# Shaping a minibinder against MraZ

A phenylalanine on a loop of MraZ, a transcriptional regulator from Nitrosomonas eutropha, offers its aromatic ring to a binder. Here MraZ is the target, and its partner is a 74-residue, three-helix minibinder. None of these designs has been made or tested, so structures and binding outcomes alike are computed predictions.

Target sequence: MFRGSTQLNLDSKGRLAIPAKYRNELFANCGGNIVVTADPSRCLLIYPQPVWEPIEKKLSGFSSFNPQIRSLQRLIIGNACDVEMDGSGRILISAPLRQFAGLQKEVVLAGQGEKFELWDMAKWDLEIDTATACKDGDIPPELEGFSL

Starting binder sequence: SGSGEEELSREEFRREMRRLMRMAEEIMRNNPENKHVADIFRRYIRWLIRNPPPEEARIEIYRFIREMLEELSS

A model of the two together, with the target as the first chain:
């Protein structure tokens, strides 16, 4: 179970050191095998490979003539990148995915149950501000459970 | 429907997307097998509310998401 957020730095090669509190669980659950992909909100999603595999199977199984369906599959499946955590607990975030999410040096790794989100620090701060503003606005009660 | 002419206003689209978001959230609570795929649709729906598609595409996108969530509910 991954929870909480951690401010981290990417190194010069685009590697992210996974916090030590998660490394043992990742090795136990997936042998350090991880999938990184894109989210429509311009963050990255980081899954242990066993969590990702059923998602990919189900999402790939949808068929449609709708261009938006194909675009969603292209975004989520087409950007998916297999990564192995190295002996130092680091994962490489590919340059295309860093570019997609606008990652600078300072990033936030946010635990989200069985996966992580990875955000540029400035975008994370903006996303928090936007969620707060929605509570002040015209959001119906049925959306009270919304999250980042 | 003949009267709808296959069009949704931005506000009507947002309202239908909020209904679909609740459906996705229900799947996430009640269906361990499909909860992560439902979360992807929830994130996509949230993005669509913030970035409504062109008017002519709205009905088709709505139908797609509804059909996919119905499949995930079974």
């Amino acid at each position: 179970m991954f929870r909480g957020s951690t401010q981290l730095n990417l190194d010069s090669k685009g590697r992210l050191a996974i916090p030590a509190k998660y490394r043992n669980e990742l090795f136990a659950n997936c042998g350090g095998n991880i999938v990184v992909t894109a989210d429509p909100s311009r963050c990255l999603l980081i899954y242990p490979q066993p969590v990702w595999e059923p998602i990919e199977k189900k999402l790939s199984g949808f068929s449609s003539f709708n261009p938006q369906i194909r675009s969603l599959q292209r975004l989520i499946i087409g950007n998916a990148c297999d990564v192995e955590m190295d002996g130092s607990g680091r994962i490489l975030i590919s340059a295309p995915l860093r570019q997609f999410a606008g990652l600078q040096k300072e990033v936030v790794l946010a635990g989200q149950g069985e996966k992580f989100e990875l955000w540029d620090m400035a975008k994370w701060d903006l996303e928090i501000d936007t969620a707060t503003a929605c509570k002040d606005g015209d959001i119906p009660p049925e959306l009270e459970g919304f999250s980042l | 429907s003949g009267s709808g002419e296959e069009e949704l206003s931005r506000e009507e689209f947002r309202r239908e997307m909020r209904r679909l978001m609740r459906m996705a959230e229900e799947i996430m609570r009640n269906n361990p097998e499909n909860k992560h795929v439902a979360d992807i649709f929830r994130r996509y729906i949230r993005w669509l509310i913030r970035n409504p598609p062109p008017e002519e595409a709205r009905i088709e996108i709505y139908r797609f998401i509804r059909e996919m969530l119905e499949e995930l509910s079974s």

The binder's second helix lies along hydrophobic target residues, including I55, L72 and that phenylalanine, F62, and forms salt bridges with target E114, K115 and E117. Its third helix meets target F62, Q68 and I69. Substitutions are always in the binder, and each variant is compared with the baseline, the best design so far.

## The aromatic contacts

In the starting binder, R18 rests on target P140, H36 lies against target V51, I55 and E114, and Y44 touches target L72 and hydrogen-bonds to target Q68. Are R18→F, H36→Y and Y44→S worth making?

Probably not: binding is predicted to fall sharply. The variant has no reliable modelled placement, so its contacts cannot be read. Tyrosine may crowd position 36 while serine removes packing surface, but no single substitution can be blamed.

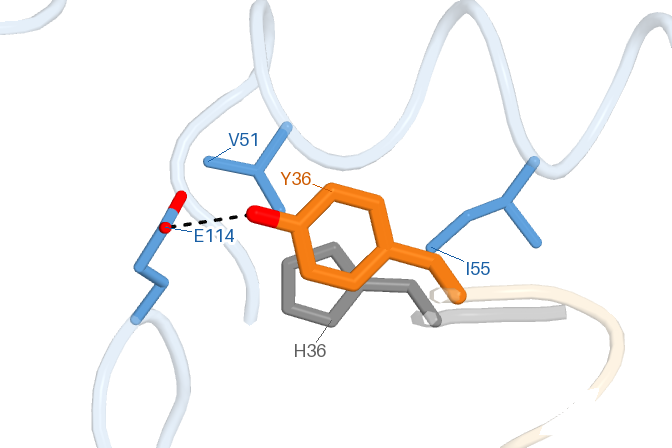
H36→Y beside target V51, I55 and E114, with the old side chain gray, the new one orange and target residues blue. Here and below, any dashes link polar atoms that lie close in one sampled model; the text goes by what most predictions agree on, which may be fewer bonds.

Binder E5 has no steady target contact, E60 grazes target N66, and F64 leans on target I69. Should E5→G, E60→D and F64→A strengthen or weaken binding?

They are predicted to strengthen it slightly, and this variant becomes the baseline. G5 stays clear of the target, D60 makes a backbone hydrogen bond with target N66, and A64 touches target N66 and I69. Smaller side chains may let the third helix settle closer.

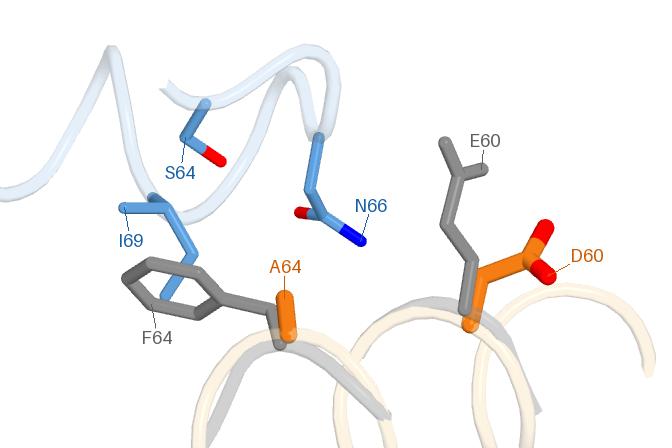
F64→A and E60→D near target S64, N66 and I69.

Binder W47 rests on target P40 and hydrogen-bonds to its backbone, while G4 and N30 make no lasting contact. Would G4→E, N30→E and W47→F make the binder better?

Probably not: predicted binding looks unchanged, so the baseline stays. Neither glutamate engages the target, and F47 keeps the proline contact without the hydrogen bond. That bond may be dispensable, although new polar contacts elsewhere, including binder R14 with target D138, could compensate.

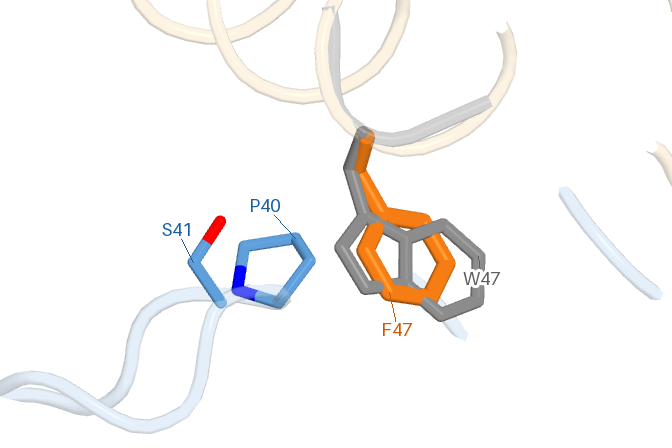
W47→F beside target P40 and S41.

## The hydrophobic center and its charged border

Binder F41 sits among target L59, F62 and L72. R43 forms salt bridges with target D39 and E117, close to target K115, and R46 has no steady partner. Should a variant with F41→M, R43→K and R46→D bind worse than the baseline?

Yes, it is predicted to bind worse and is set aside. Neither M41 nor D46 holds a contact, and K43 keeps the bridge to target E117 but loses the one to target D39. Phenylalanine plausibly fills the hydrophobic patch better than flexible methionine, and arginine's broad charged tip may span the acids better than lysine's.

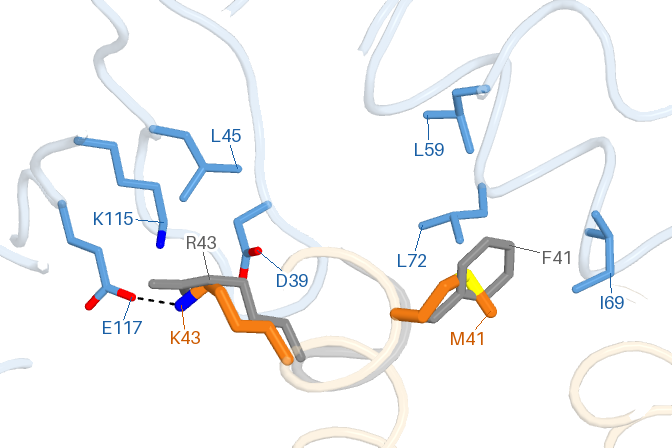
R43→K and F41→M among target D39, L59, L72, K115 and E117.

Binder H36 contacts target V51, I55 and E114, I40 meets target I76, and W47 covers target P40. Do H36→R, I40→L and W47→I compromise binding?

Yes, predicted binding weakens, and the baseline holds. R36 keeps the hydrophobic contacts and pairs with target E114, but binder K35 loses its own bridge to that residue. L40 only brushes its target neighbors, and I47 shifts to target S41. The variant seems to trade one salt bridge for another while loosening its packing.

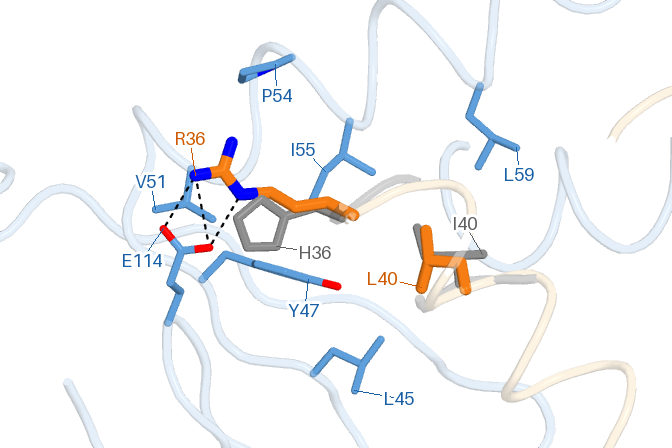
H36→R and I40→L near target L45, Y47, V51, I55, L59 and E114.

Binder V37 touches target I55, K58 and F62, R43 bridges target D39 and E117, and I61 meets target Q68. True or false: with V37→M, R43→H and I61→L, the binder no longer matches the baseline?

False: it is expected to bind about as well, though it is not kept. M37 lies against target K58, L59 and F62, H43 hydrogen-bonds to target D39 and K115, and L61 reaches target Q68 and I69. The new contacts may offset the lost salt bridges.

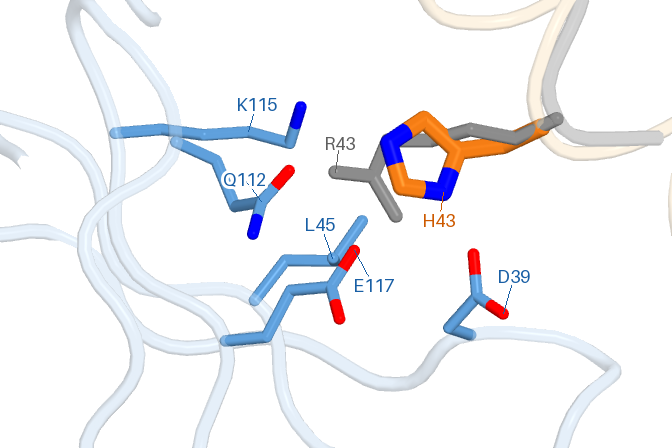
R43→H beside target D39, K115 and E117.

Binder H36 and V37 together cover target V51, I55, K58, F62 and E114, while M68 touches target F62 and S64. Is it worth making H36→Y, V37→D and M68→H?

Probably not: a large loss of binding is predicted, and no dependable bound arrangement emerges. Burying aspartate against hydrophobic residues is likely costly, and histidine adds polarity beside target F62. H36→Y also appears in the earlier steep loss, which makes it suspect without isolating it.

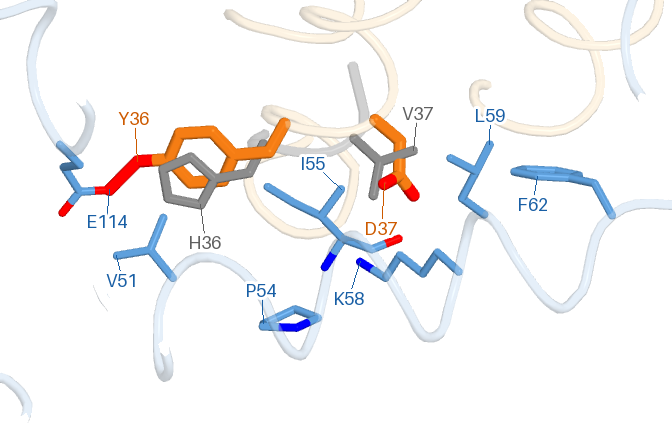
H36→Y and V37→D near target V51, I55, K58, F62 and E114.

## The third helix and the proline patch

Binder I61 rests against target Q68, and E26 has no steady contact. Are E26→R and I61→L predicted to strengthen or weaken binding?

They are predicted to strengthen it, and both enter the baseline. L61 adds target I69 to its contacts, while binder A64 loses that residue and I40 loses target I76. R26 finds no partner. Leucine may fit better, but it also appears in the earlier neutral variant, so the gain may depend on its companions or on an indirect effect of the charge reversal.

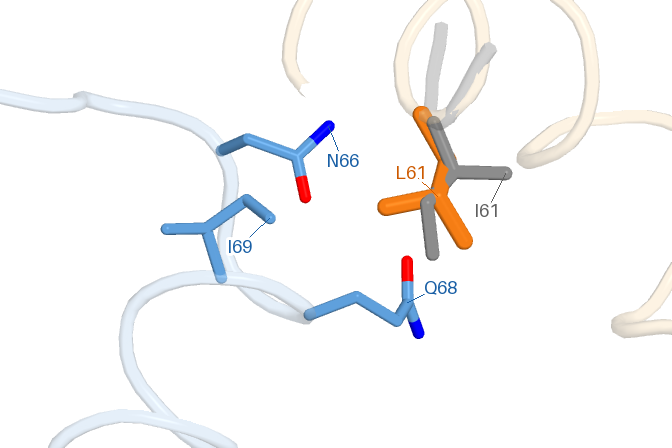
I61→L beside target N66, Q68 and I69.

In this baseline, binder N34 skims target K58, Y44 lies on target P40 and L72, and W47 touches target P40 and S41. Would N34→Y, Y44→A and W47→M improve the binder?

Probably not: predicted binding is slightly worse. Y34 leans on target K58, A44 keeps only target L72, and M47 retains the packing but not the backbone hydrogen bond. The small penalty suggests that neither original ring is essential, though added contacts may cushion their loss.

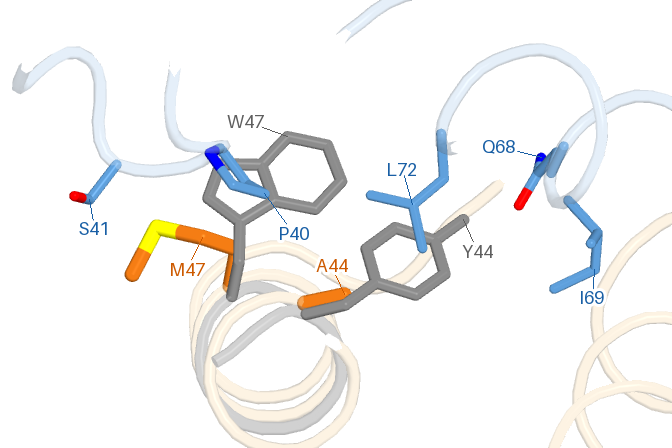
Y44→A and W47→M near target P40, S41, Q68 and L72.

Binder E11 and M23, in the first helix, have no steady target contacts. Should E11→A and M23→R leave binding worse than the baseline's?

No, it is predicted to stay about the same, and the baseline is retained. Neither new side chain engages the target, which probably explains the tolerance. A salt bridge appears between binder R14 and target E144 without evident benefit.

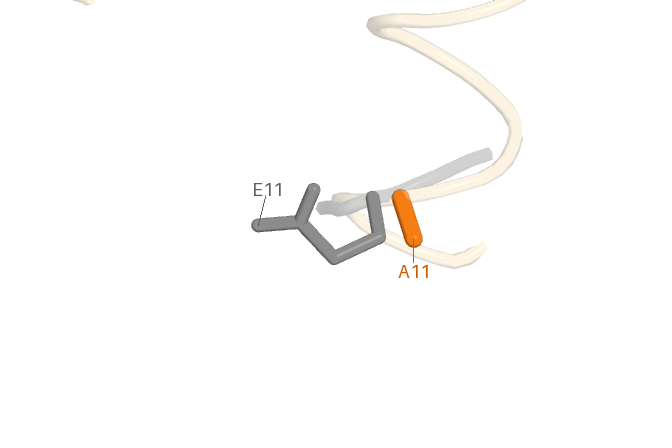
E11→A, with no target residue near enough to draw.

Binder W47 touches target P40 and S41 and hydrogen-bonds to the proline's backbone, whereas E6 and R19 lack steady partners. Do E6→Q, R19→K and W47→H compromise binding?

No, the variant is predicted to match the baseline, which stays in place. H47 keeps only the packing against target P40, and Q6 and K19 remain unengaged. A smaller ring seems sufficient here, although binder R18 also gains a bridge to target E144.

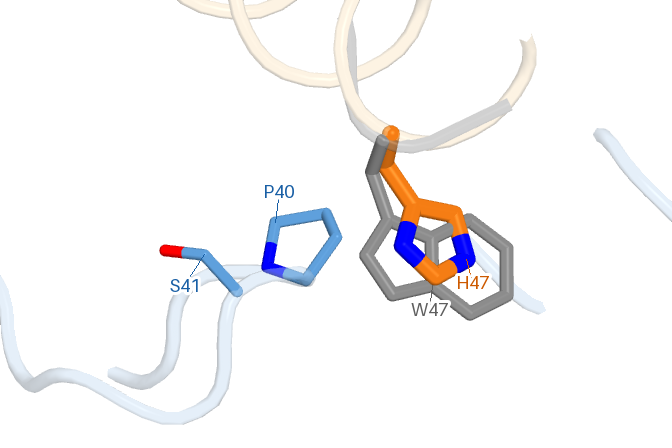
W47→H beside target P40 and S41.

Binder M68 lies against target F62 and I69, W47 still meets target P40 and S41, and E55 holds no contact. True or false: W47→H, E55→I and M68→I leave the binder weaker than the baseline?

False: it is predicted to bind better and becomes the baseline. H47 rests on target P40, I68 keeps methionine's partners, and binder I55 has none. Binder V37 gains contact with target F62, and F41 with target L72. The stiffer, branched I68 may help seat the hydrophobic center, but its effect cannot be separated from the others.

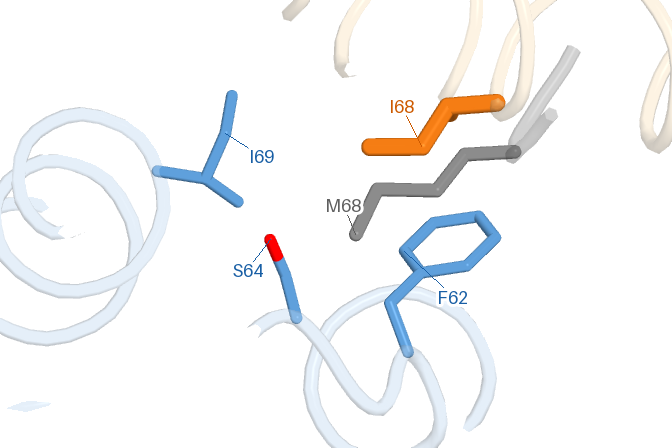
M68→I beside target F62, S64 and I69.

## Around the rim of the interface

Binder H47 now sits on target P40, while R19 and R66 make no lasting contact. Are R19→K, H47→F and R66→K worth adopting?

Not for binding, where no change is expected. F47 keeps the proline contact, and neither lysine engages the target. Either flat ring can apparently supply the surface that proline needs.

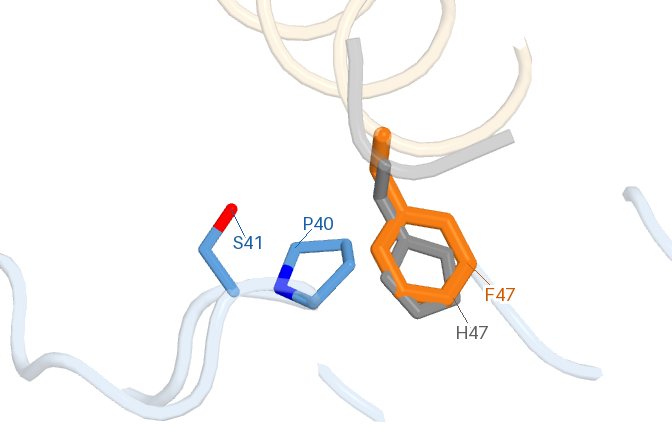
H47→F beside target P40 and S41.

Binder A57 grazes target Q68, D60 makes a backbone hydrogen bond with target N66, and R15 has no steady partner. Should R15→Y, A57→K and D60→T strengthen or weaken binding?

Neither: predicted binding holds level, and the baseline stays. Y15 finds no partner, K57 still only brushes target Q68, and T60 preserves the hydrogen bond. A bond made through the backbone plausibly depends little on the side chain.

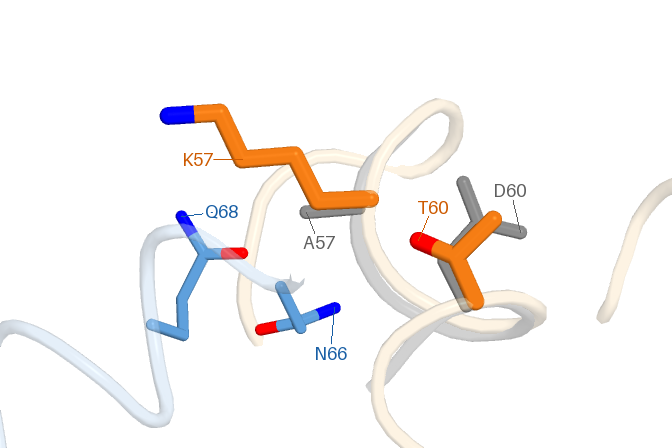
D60→T and A57→K near target N66 and Q68.

Binder H36 touches target V51, I55 and E114, Y44 covers target P40 and L72, and R19 is unengaged. Would R19→K, H36→D and Y44→F make the binder better?

Probably not: predicted binding looks unchanged. D36 keeps target I55 but sits near the like-charged target E114, F44 meets target Q68 and L72, and K19 stays free. Binder D60 also loses its hydrogen bond. The contacts do not explain why these apparent costs are tolerated.

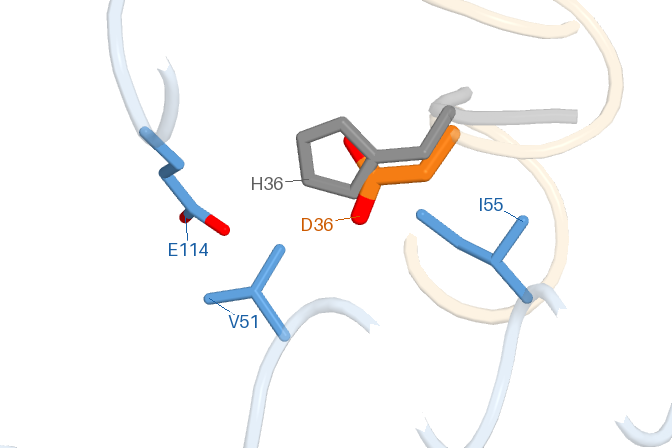
H36→D beside target V51, I55 and E114.

## The whole interface

The best design carries E5→G, E26→R, W47→H, E55→I, E60→D, I61→L, F64→A and M68→I. It is predicted to bind far better than the starting binder, and its interface is modelled with confidence.

Final binder sequence: SGSGGEELSREEFRREMRRLMRMAERIMRNNPENKHVADIFRRYIRHLIRNPPPIEARIDLYRAIREILEELSS

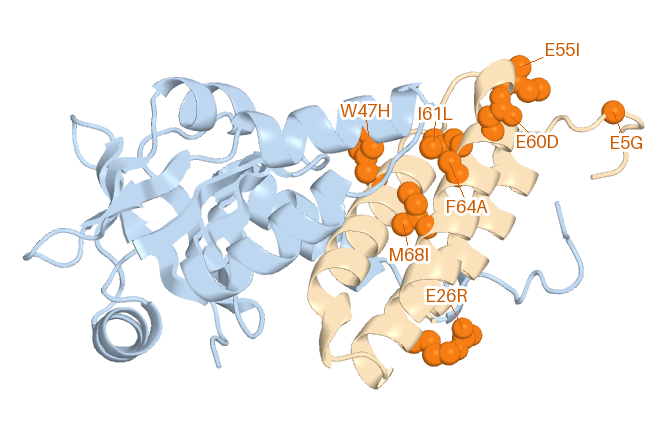
The final complex, with the target pale blue, the binder pale orange and side chains that differ from the start shown as orange spheres.

The predictions favor a hydrophobic cluster around target F62, built from binder V37, F41, I68 and L72. Along the third helix, they favor leucine at 61 against target Q68 and I69, with a small residue at 64 beside target N66. At the border, binder K35, D39 and R43 pair with target E114, K115 and the D39/E117 pair respectively, while binder R46 and R50 meet target E127. Binder position 47 accepts tryptophan, phenylalanine or histidine against target P40, and position 44 accepts tyrosine or phenylalanine.

Because the substitutions come in groups, the warnings are inferences. The predictions disfavor variants with tyrosine or arginine at binder position 36, leucine at 40, methionine at 41 together with lysine at 43, or a very small residue at 44. They also argue against charged or polar replacements at 37 and 68, where the favored designs keep hydrophobic side chains against target F62.